# A nanobody against a helix and loop of a bacterial NADAR protein

A surface that mixes oily side chains with charges of both signs poses a problem for any binder: it has to cover the nonpolar atoms without burying a charge that has no partner. The site considered here, a helical stretch and the following loop of a bacterial NADAR domain-containing protein, is such a surface. Every structure and effect described is computed, and none has been confirmed by experiment.

Target sequence: MTQKQKPRFEKKTEEQIWKENRERISEIALQHPECNGIPIFHFDGQYAFLSNFEPSPILVDGYSFENGEAAFQGFKDMTRIDDFATLRPSKAKQLGRQVTLRSDWESIKSDVMYKVVFAKFSQNEHLKKKLLETGDRLLVEGNWWNDKIWGIAGNKGENRLGEILMRVRKELKK

Starting nanobody, 113 residues: QVQLQESGGGLVQPGGSLRLSCAASGTIFGDFVMGWYRQAPGKERELVASILNERRTKYAESVEGRFTISRDNVKNTLYLQMNSLKPEDTAMYYCRDLFTGSWGQGTQVTVSS

Co-folded model of the target and the binder:
């Protein structure tokens, strides 16, 4: 999940995201000596395919979805997961705020994100090719909507989506 | 495209000092993490020091207190001040732009009596 409900702000430019986050990106880069090449530090424009909002029909644990956001949100509440099957990302995010969270959600949400991202790129050949074309570049979700769990903002954040993307990229290489 | 050129290596006696320079060209956002690495014959290349900015530097334990990494953002140059040099510091020294993964060609440091 790469986008959250946020206050209305102007979208930041690539340069603004870089200047705001360059120290955190540097810290992440030091943790990844295997990475080479200029970091990808935002998932917009030419890199929008890395976002969970990218159209991507996927099957995860027997459930079908039209994008990663719908899949991620649907696993929050297994009694309502079928309601997410055809939702666009914004509607899936909205419905995901209304479900009753499974009691173990906080402990499993990164594993769910990994399964969703793996399904997205393993089941959609055009997306797999784009992911592999990023080579060994560091992948960081710099954002302007203050997501510090899945990405980074304000020079802080865990970049969990970026970490998962790099793991999946490595696993899909032969 | 970042290009890196090291200089300042040479032969020095134990206890001596050297200052390495790494001229960087082709920057896109002005600031990026850089580091100094070294490789002794038959050994793996190891990180010696890294600099994120003036407040964020890191050193290998074997050189802490003796080496100082710094950068001049106006000249776009990375430095390594090496004091109290020991024979164990003998190696080829490389600068690296950690964001692009680019390496310099290296400069030899030899510490010998």
């Amino acid at each position: 999940m790469t986008q959250k409900q946020k206050p209305r702000f102007e979208k930041k430019t690539e340069e603004q995201i870089w200047k705001e986050n360059r120290e955190r990106i540097s810290e992440i880069a030091l943790q990844h000596p295997e990475c080479n090449g200029i970091p990808i530090f935002h998932f917009d424009g030419q890199y929008a395919f890395l976002s969970n909002f990218e159209p991507s029909p996927i099957l995860v644990d027997g459930y079908s979805f039209e994008n990663g956001e719908a899949a991620f949100q649907g696993f929050k509440d297994m009694t309502r997961i079928d309601d997410f099957a055809t939702l666009r990302p914004s509607k899936a995010k909205q419905l995901g705020r209304q479900v009753t969270l499974r009691s173990d959600w906080e402990s499993i949400k990164s594993d769910v994100m990994y399964k969703v991202v793996f399904a997205k790129f393993s089941q959609n050949e055009h997306l797999k090719k784009k992911l592999l074309e990023t080579g060994d570049r560091l992948l960081v979700e710099g954002n302007w909507w203050n997501d510090k769990i899945w990405g980074i903002a304000g020079n802080k954040g865990e970049n969990r989506l970026g970490e998962i993307l790099m793991r999946v990229r490595k696993e899909l290489k032969k | 495209q970042v290009q890196l050129q090291e200089s300042g290596g040479g032969l020095v006696q134990p206890g001596g000092s050297l200052r390495l320079s790494c001229a960087a060209s082709g920057t896109i956002f002005g600031d990026f993490v850089m580091g100094w690495y070294r490789q002794a014959p038959g050994k793996e290349r190891e990180l010696v020091a890294s600099i994120l900015n003036e407040r964020r530097t890191k050193y290998a334990e074997s050189v802490e207190g003796r080496f100082t990494i710094s950068r001049d953002n106006v000249k776009n140059t990375l430095y390594l001040q090496m004091n109290s040099l020991k024979p164990e510091d003998t190696a080829m020294y490389y600068c690296r732009d950690l964001f692009t993964g680019s390496w310099g060609q290296g400069t030899q440091v030899t510490v010998s009596s």

Numbering runs sequentially along each chain and follows no antibody scheme. Changes are always made in the binder, and each candidate is built on and compared with the reference, the best design up to that point.

At the start, the binder's CDR1 lies along the helix, with Phe29, Asp31 and Val33 against target Trp18, Arg22 and Ser26 respectively. Binder Ser50 in CDR2 and Leu98 in CDR3 cover target Leu30. Also in CDR3, Phe99 touches target Trp18 and Pro39, and Thr100 forms a backbone-to-backbone hydrogen bond with target Gly37.

## The binding loops along the helix

The candidate with Asp31 to Gly, Arg56 to Phe and Leu98 to Ile shows a loss of predicted affinity. In the reference, Asp31 rests on target Arg22 and Leu98 on target Leu30, while Arg56 in CDR2 only grazes target Glu23 and Glu27. Glycine removes a side chain, and isoleucine branches closer to the backbone than leucine. Either might disturb the fit, but the candidate has no reliable pose in which to check.

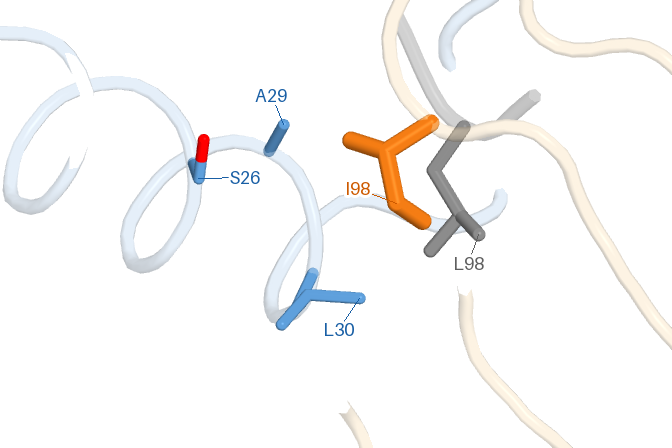
Leu98 to Ile near target Ser26, Ala29 and Leu30, with the old side chain gray, the new one orange and the target's residues blue. The close-ups each come from a single predicted structure, whose polar contacts are dashed; the description keeps to bonds found in a majority of the models.

Once Asp31 to Ile, Leu52 to Gln and Phe99 to Tyr are in place, the binder is predicted to bind more loosely. Leu52, in CDR2, has no steady contact to lose. The other changes remove a negative charge beside target Arg22 and add a hydroxyl to the ring that meets target Trp18 and Pro39. Both are plausible costs, though no dependable pose emerges and the changes cannot be separated.

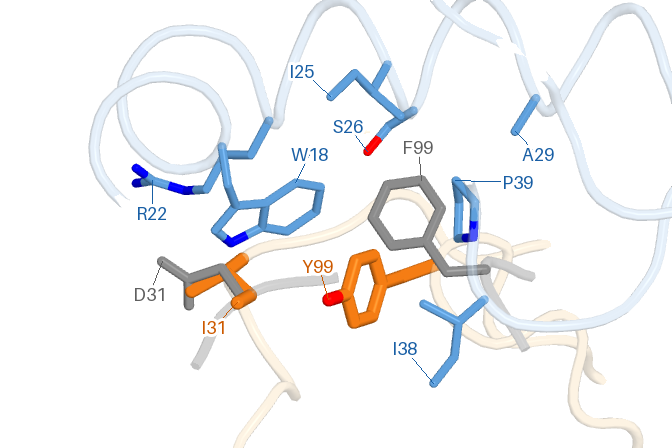
Phe99 to Tyr and Asp31 to Ile, with target Trp18, Arg22, Ile25 and Pro39 among the residues drawn.

Carrying Arg56 to Phe alone, the binder far outperforms the reference in predicted binding, and this candidate becomes the reference. Where arginine skims target Glu23 and Glu27, the ring lies against both. Binder Asp31 also gains a hydrogen bond to target Trp18, and binder Phe32 gains contact with target Ala29 and Pro39. Glutamate has nonpolar carbons beneath its charge, and covering them may be worth more than a loose electrostatic attraction. The earlier loss with Phe56 therefore probably stems from the changes that accompanied it.

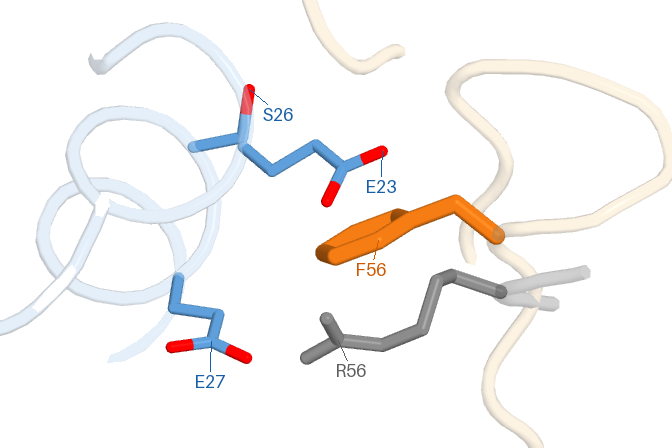
Arg56 to Phe beside target Glu23, Ser26 and Glu27.

The combination of Asp31 to Arg, Phe56 to His and Arg96 to Met brings a large loss of predicted affinity. In the reference, Asp31 forms a salt bridge with target Arg22, and Arg96 in CDR3 hydrogen-bonds to the backbone of target Pro33 and Cys35. The candidate puts like charges together, makes the ring at 56 smaller and more polar, and removes the donors at 96. With no credible pose, the share of each is unknown.

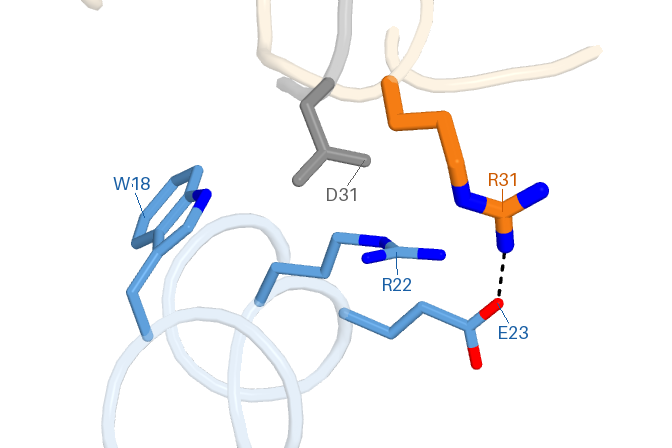
Asp31 to Arg near target Trp18, Arg22 and Glu23.

## The aromatic residues of CDR1

Once Phe29 is changed to Tyr, the binder is expected to bind about as before, and Phe29 stays. Both rings rest on target Trp18, which suggests that the added hydroxyl neither obstructs the contact nor finds a useful partner.

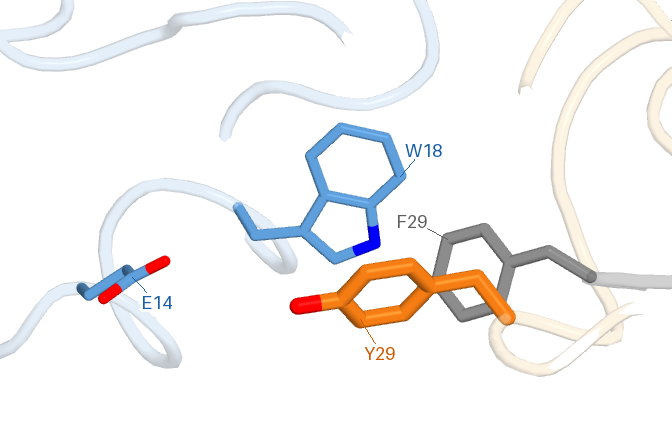
Phe29 to Tyr near target Glu14 and Trp18.

The binder carrying Phe32 to His falls far short of the reference in predicted binding. Phe32 touches target Trp18, Ile25, Ser26, Ala29 and Pro39, a mostly nonpolar patch, whereas the histidine candidate has no well-defined pose. A smaller ring whose nitrogens need hydrogen-bond partners probably suits this patch poorly.

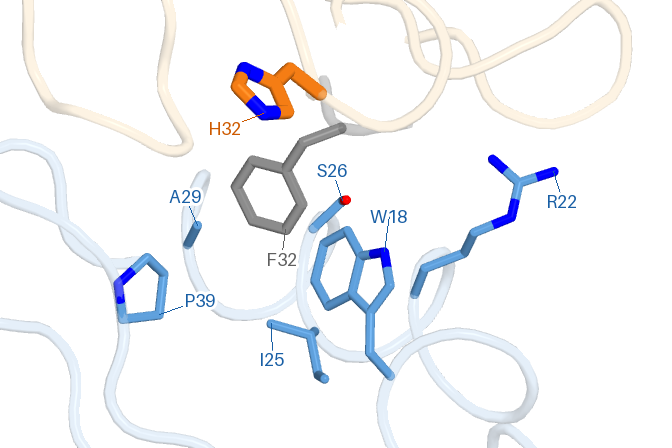
Phe32 to His, with target Trp18, Arg22, Ile25, Ser26, Ala29 and Pro39.

## The far end of CDR2

Thr57 to Ile gives a gain in predicted affinity and is carried forward. Neither side chain holds a steady contact with the target, so the contacts do not explain the result. An effect on the shape of CDR2, next to Phe56, is one possibility.

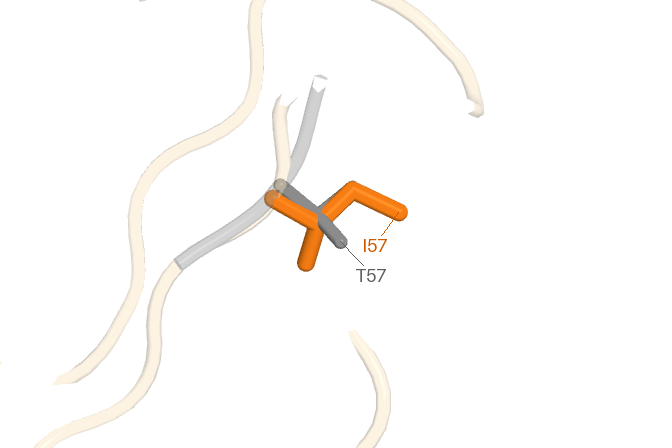
Thr57 to Ile, with no target residue close enough to be drawn.

With Lys58 to Arg, Arg96 to Glu and Gly101 to Asp in place, the binder is predicted to bind much more loosely. Lys58 only brushes target Glu27, and Gly101 in CDR3 is similarly peripheral to target Asn36 and Gly37. Arg96, however, donates hydrogen bonds to the target's loop backbone, which a carboxylate cannot do. That makes it the likeliest cause, although it is not isolated and the candidate's pose is uncertain.

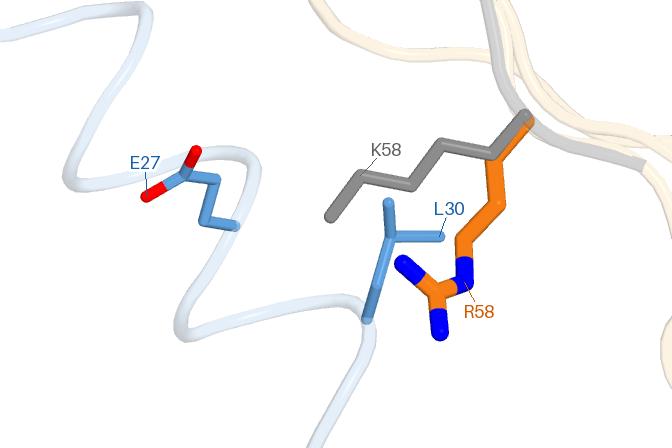
Lys58 to Arg near target Glu27 and Leu30, with the candidate laid onto the earlier design's pose.

## Opposite target Ala29 and Leu30

A binder bearing Phe32 to Trp performs far below the reference in predicted binding. The indole keeps target Trp18, Ile25 and Ser26, adds Arg22 and Pro39, and loses Ala29. Binder Arg96 also gains a hydrogen bond to target Asn36. These contacts do not account for so large a loss, but together with the histidine result they suggest that phenylalanine's size and nonpolar character both matter.

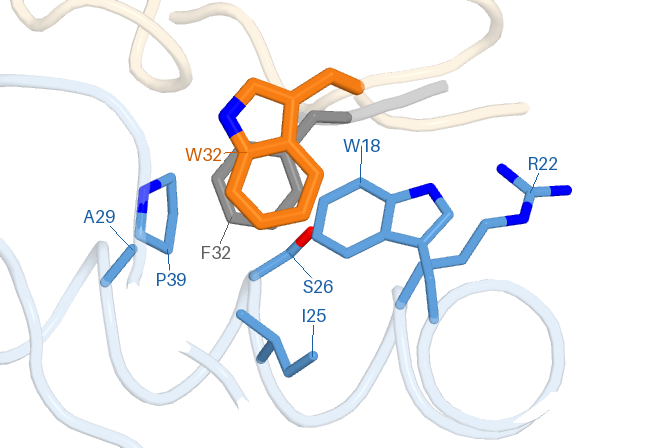
Phe32 to Trp, with target Trp18, Arg22, Ile25, Ser26, Ala29 and Pro39.

Leu98 to Pro produces a large loss of predicted affinity. Leucine covers target Ala29 and Leu30, while proline reaches only Ala29. The binder's framework Tyr37 now touches target Leu30 and hydrogen-bonds to its backbone, and binder Arg96 trades a backbone bond to target Pro33 for one to Ala29. In this setting, the new contacts apparently fail to make up for those lost.

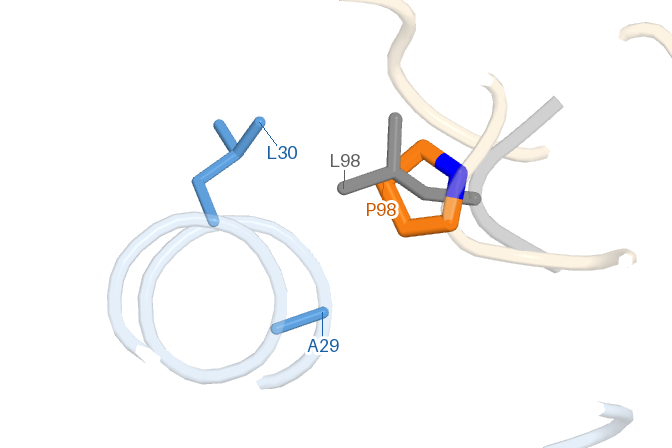
Leu98 to Pro beside target Ala29 and Leu30.

Once Ile28 to Thr, Leu52 to Gly and Leu98 to Pro are made together, the binder is predicted to bind more tightly, and all three enter the reference. Position 28, in CDR1, has no steady contact either way, and glycine gives up the contact that Leu52 has by now made with target Glu23. Proline this time reaches both target Ala29 and Leu30. Binder Tyr37 and Arg96 again bond to the target backbone, while binder Phe32 leaves target Ile25, Ser26 and Ala29 for Arg22.

Since proline alone fares badly, its effect depends on one or both of the other changes. Removing bulk at 52 may let the binder settle so that the compact ring meets target Leu30, but no candidate tests this separately.

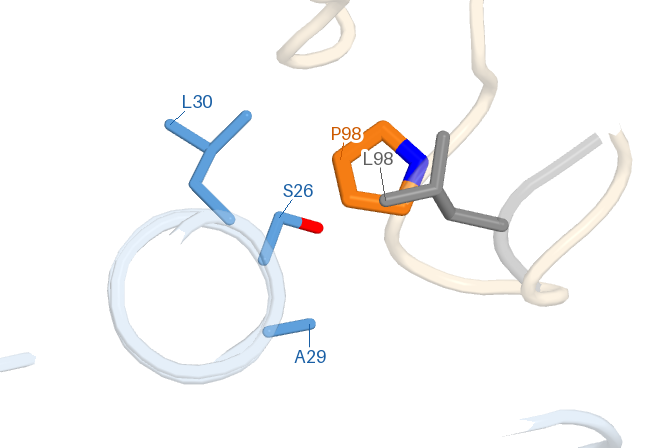
Leu98 to Pro near target Ser26, Ala29 and Leu30.

## CDR3 between the helix and the loop

Carrying Gly52 to Leu, Phe99 to Leu and Gly101 to Asp, the binder greatly underperforms the reference in predicted binding. The pose shifts: Leu52 regains target Glu23, binder Phe32 returns to its earlier patch, and Pro98 loses target Ala29 and Leu30. Where Phe99 spans target Trp18, Arg22, Ile25 and Pro39, Leu99 offers only a backbone hydrogen bond to target Ile38. Asp101 stays peripheral. Both the bulk at 52 and the missing ring may contribute.

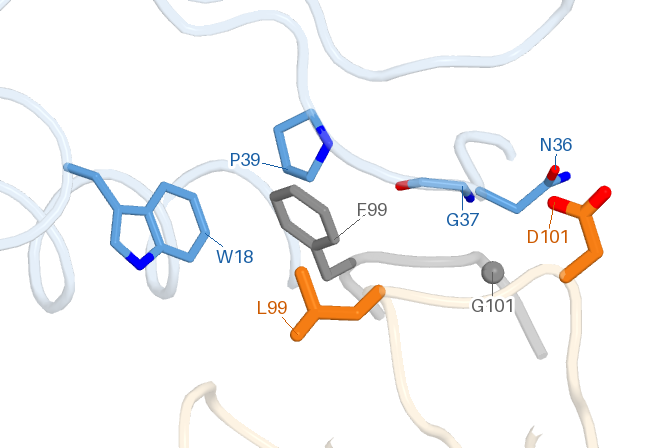
Phe99 to Leu and Gly101 to Asp near target Trp18, Asn36, Gly37 and Pro39, with the old binder laid onto the new pose.

The candidate with Phe56 to Tyr, Asp97 to Tyr and Phe99 to Trp shows a loss of predicted affinity. Tyr56 hydrogen-bonds to target Glu27, which Phe56 now merely grazes, and Tyr97 loses the aspartate's faint contact with target Arg22. Trp99 keeps target Trp18 and Pro39 but exchanges Arg22 and Ile25 for Ile38 and Phe41. Binder Asp31 gains a salt bridge to target Arg22, yet binder Leu47 and Ser50 leave target Leu30, and Pro98 leaves target Ala29. The polar gains seem not to repay the lost packing.

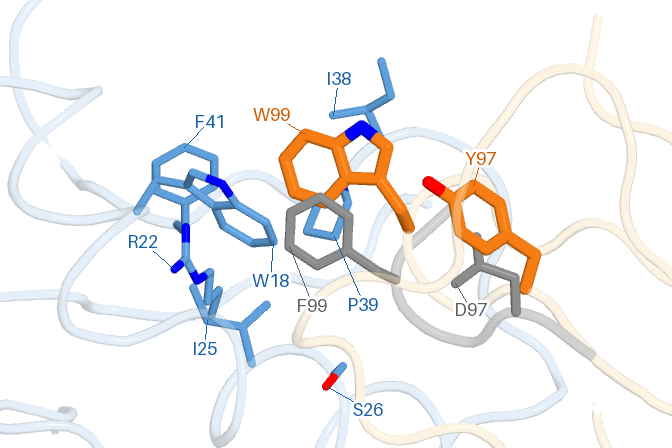
Phe99 to Trp and Asp97 to Tyr, with target Trp18, Arg22, Ile25, Ile38, Pro39 and Phe41.

With Phe99 to Ile alone, the binder is expected to bind far more loosely. Isoleucine loses the helix contacts and only skims target Gly37, Ile38 and Pro39. Binder Asp31 again pairs with target Arg22, but binder Val33, Ser50 and Pro98 each lose contact along the helix. A short, branched side chain appears unable to bridge helix and loop.

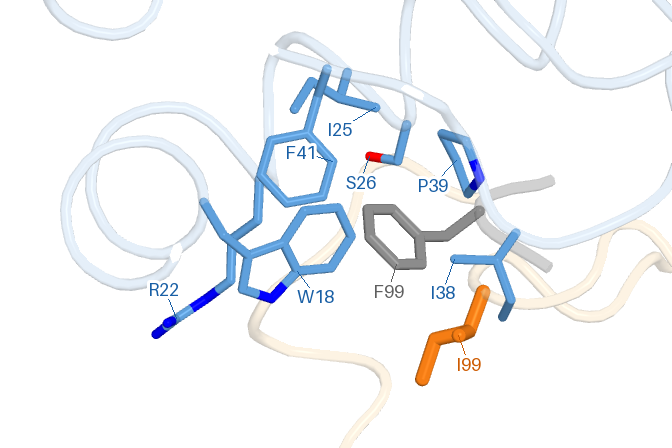
Phe99 to Ile, with target Trp18, Arg22, Ile25, Ile38 and Pro39.

The binder carrying Phe99 to Met also falls far below the reference in predicted binding. Methionine is longer and more flexible than isoleucine, yet it only brushes target Ile38 and Pro39. The Asp31 salt bridge returns, while binder Ser50 and Pro98 come away from target Leu30. Hydrophobicity alone seems insufficient here without a broad, flat ring.

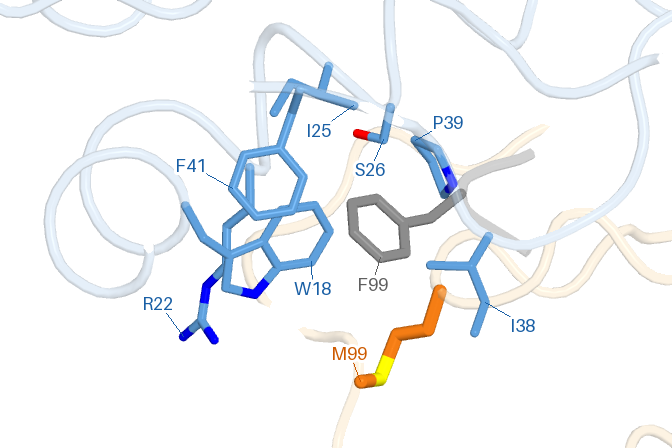
Phe99 to Met, with target Trp18, Arg22, Ile25, Ile38 and Pro39.

Together, Asn53 to His, Asp97 to Gly and Phe99 to Gly give a large loss of predicted affinity. Asn53, in CDR2, and Asp97 make only glancing contacts, with target Glu23 and Arg22 respectively. Removal of the Phe99 ring is the likeliest cause, given the single changes there, and added glycines may also loosen CDR3. No reliable pose is available to confirm either idea.

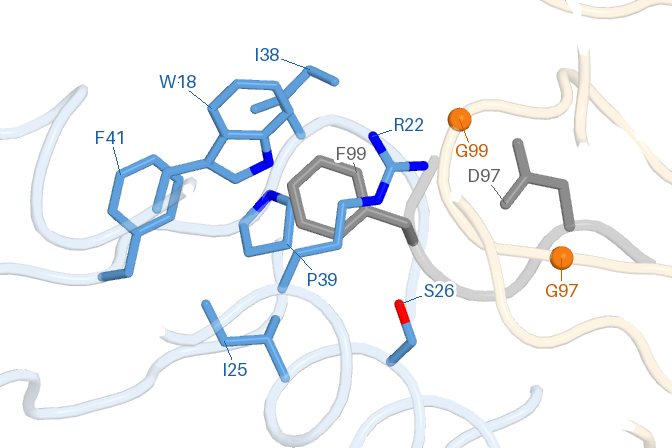
Phe99 to Gly and Asp97 to Gly near target Trp18, Arg22, Ile25 and Pro39, with the candidate laid onto the earlier design's pose.

## The assembled interface

The best design carries Ile28 to Thr, Leu52 to Gly, Arg56 to Phe, Thr57 to Ile and Leu98 to Pro. It is predicted to bind far better than the starting nanobody, and its interface is modelled with confidence.

Final sequence: QVQLQESGGGLVQPGGSLRLSCAASGTTFGDFVMGWYRQAPGKERELVASIGNERFIKYAESVEGRFTISRDNVKNTLYLQMNSLKPEDTAMYYCRDPFTGSWGQGTQVTVSS

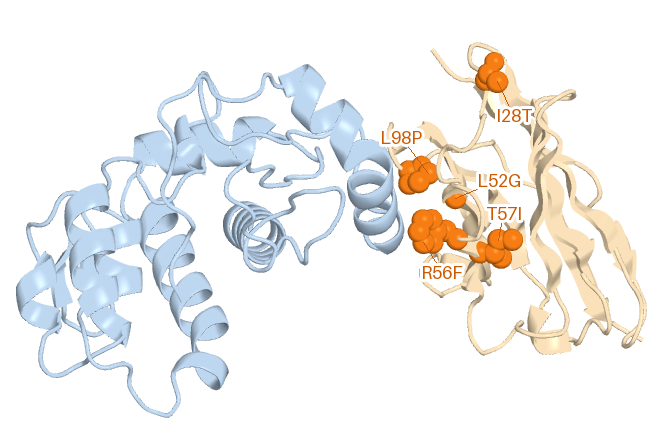
The whole final complex, with the target pale blue, the binder pale orange and the side chains that differ from the start as orange spheres.

## What this target asks of a binder

The predictions favor nonpolar cover on the helix and hydrogen bonds to the target's backbone. Binder Phe99 bridges target Trp18, Arg22, Ile25 and Pro39, and binder Phe32 rests on target Arg22. Phenylalanine is preferred over every alternative tried at both positions. Binder Val33, Tyr37, Leu47, Ser50 and Pro98 enclose target Leu30, with Tyr37 also bonding to its backbone.

Toward the loop, the predictions favor a long hydrogen-bond donor at binder position 96, where arginine reaches the backbone of target Ala29, His32 and Cys35. Binder Thr100 pairs with target Gly37, and framework Trp103 lies on target Pro33. In CDR2, Phe56 and Ile57 are favored, although neither is a main contact in the final complex. Pro98 is favored only in the company of Gly52 and Thr28.

The changes to avoid are aliphatic side chains at 99, a more polar or larger ring at 32 and, less certainly, the loss of Arg96 or Asp31. A new salt bridge or hydrogen bond is not in itself a sign of improvement, since several candidates gain one while losing both nonpolar packing and predicted affinity.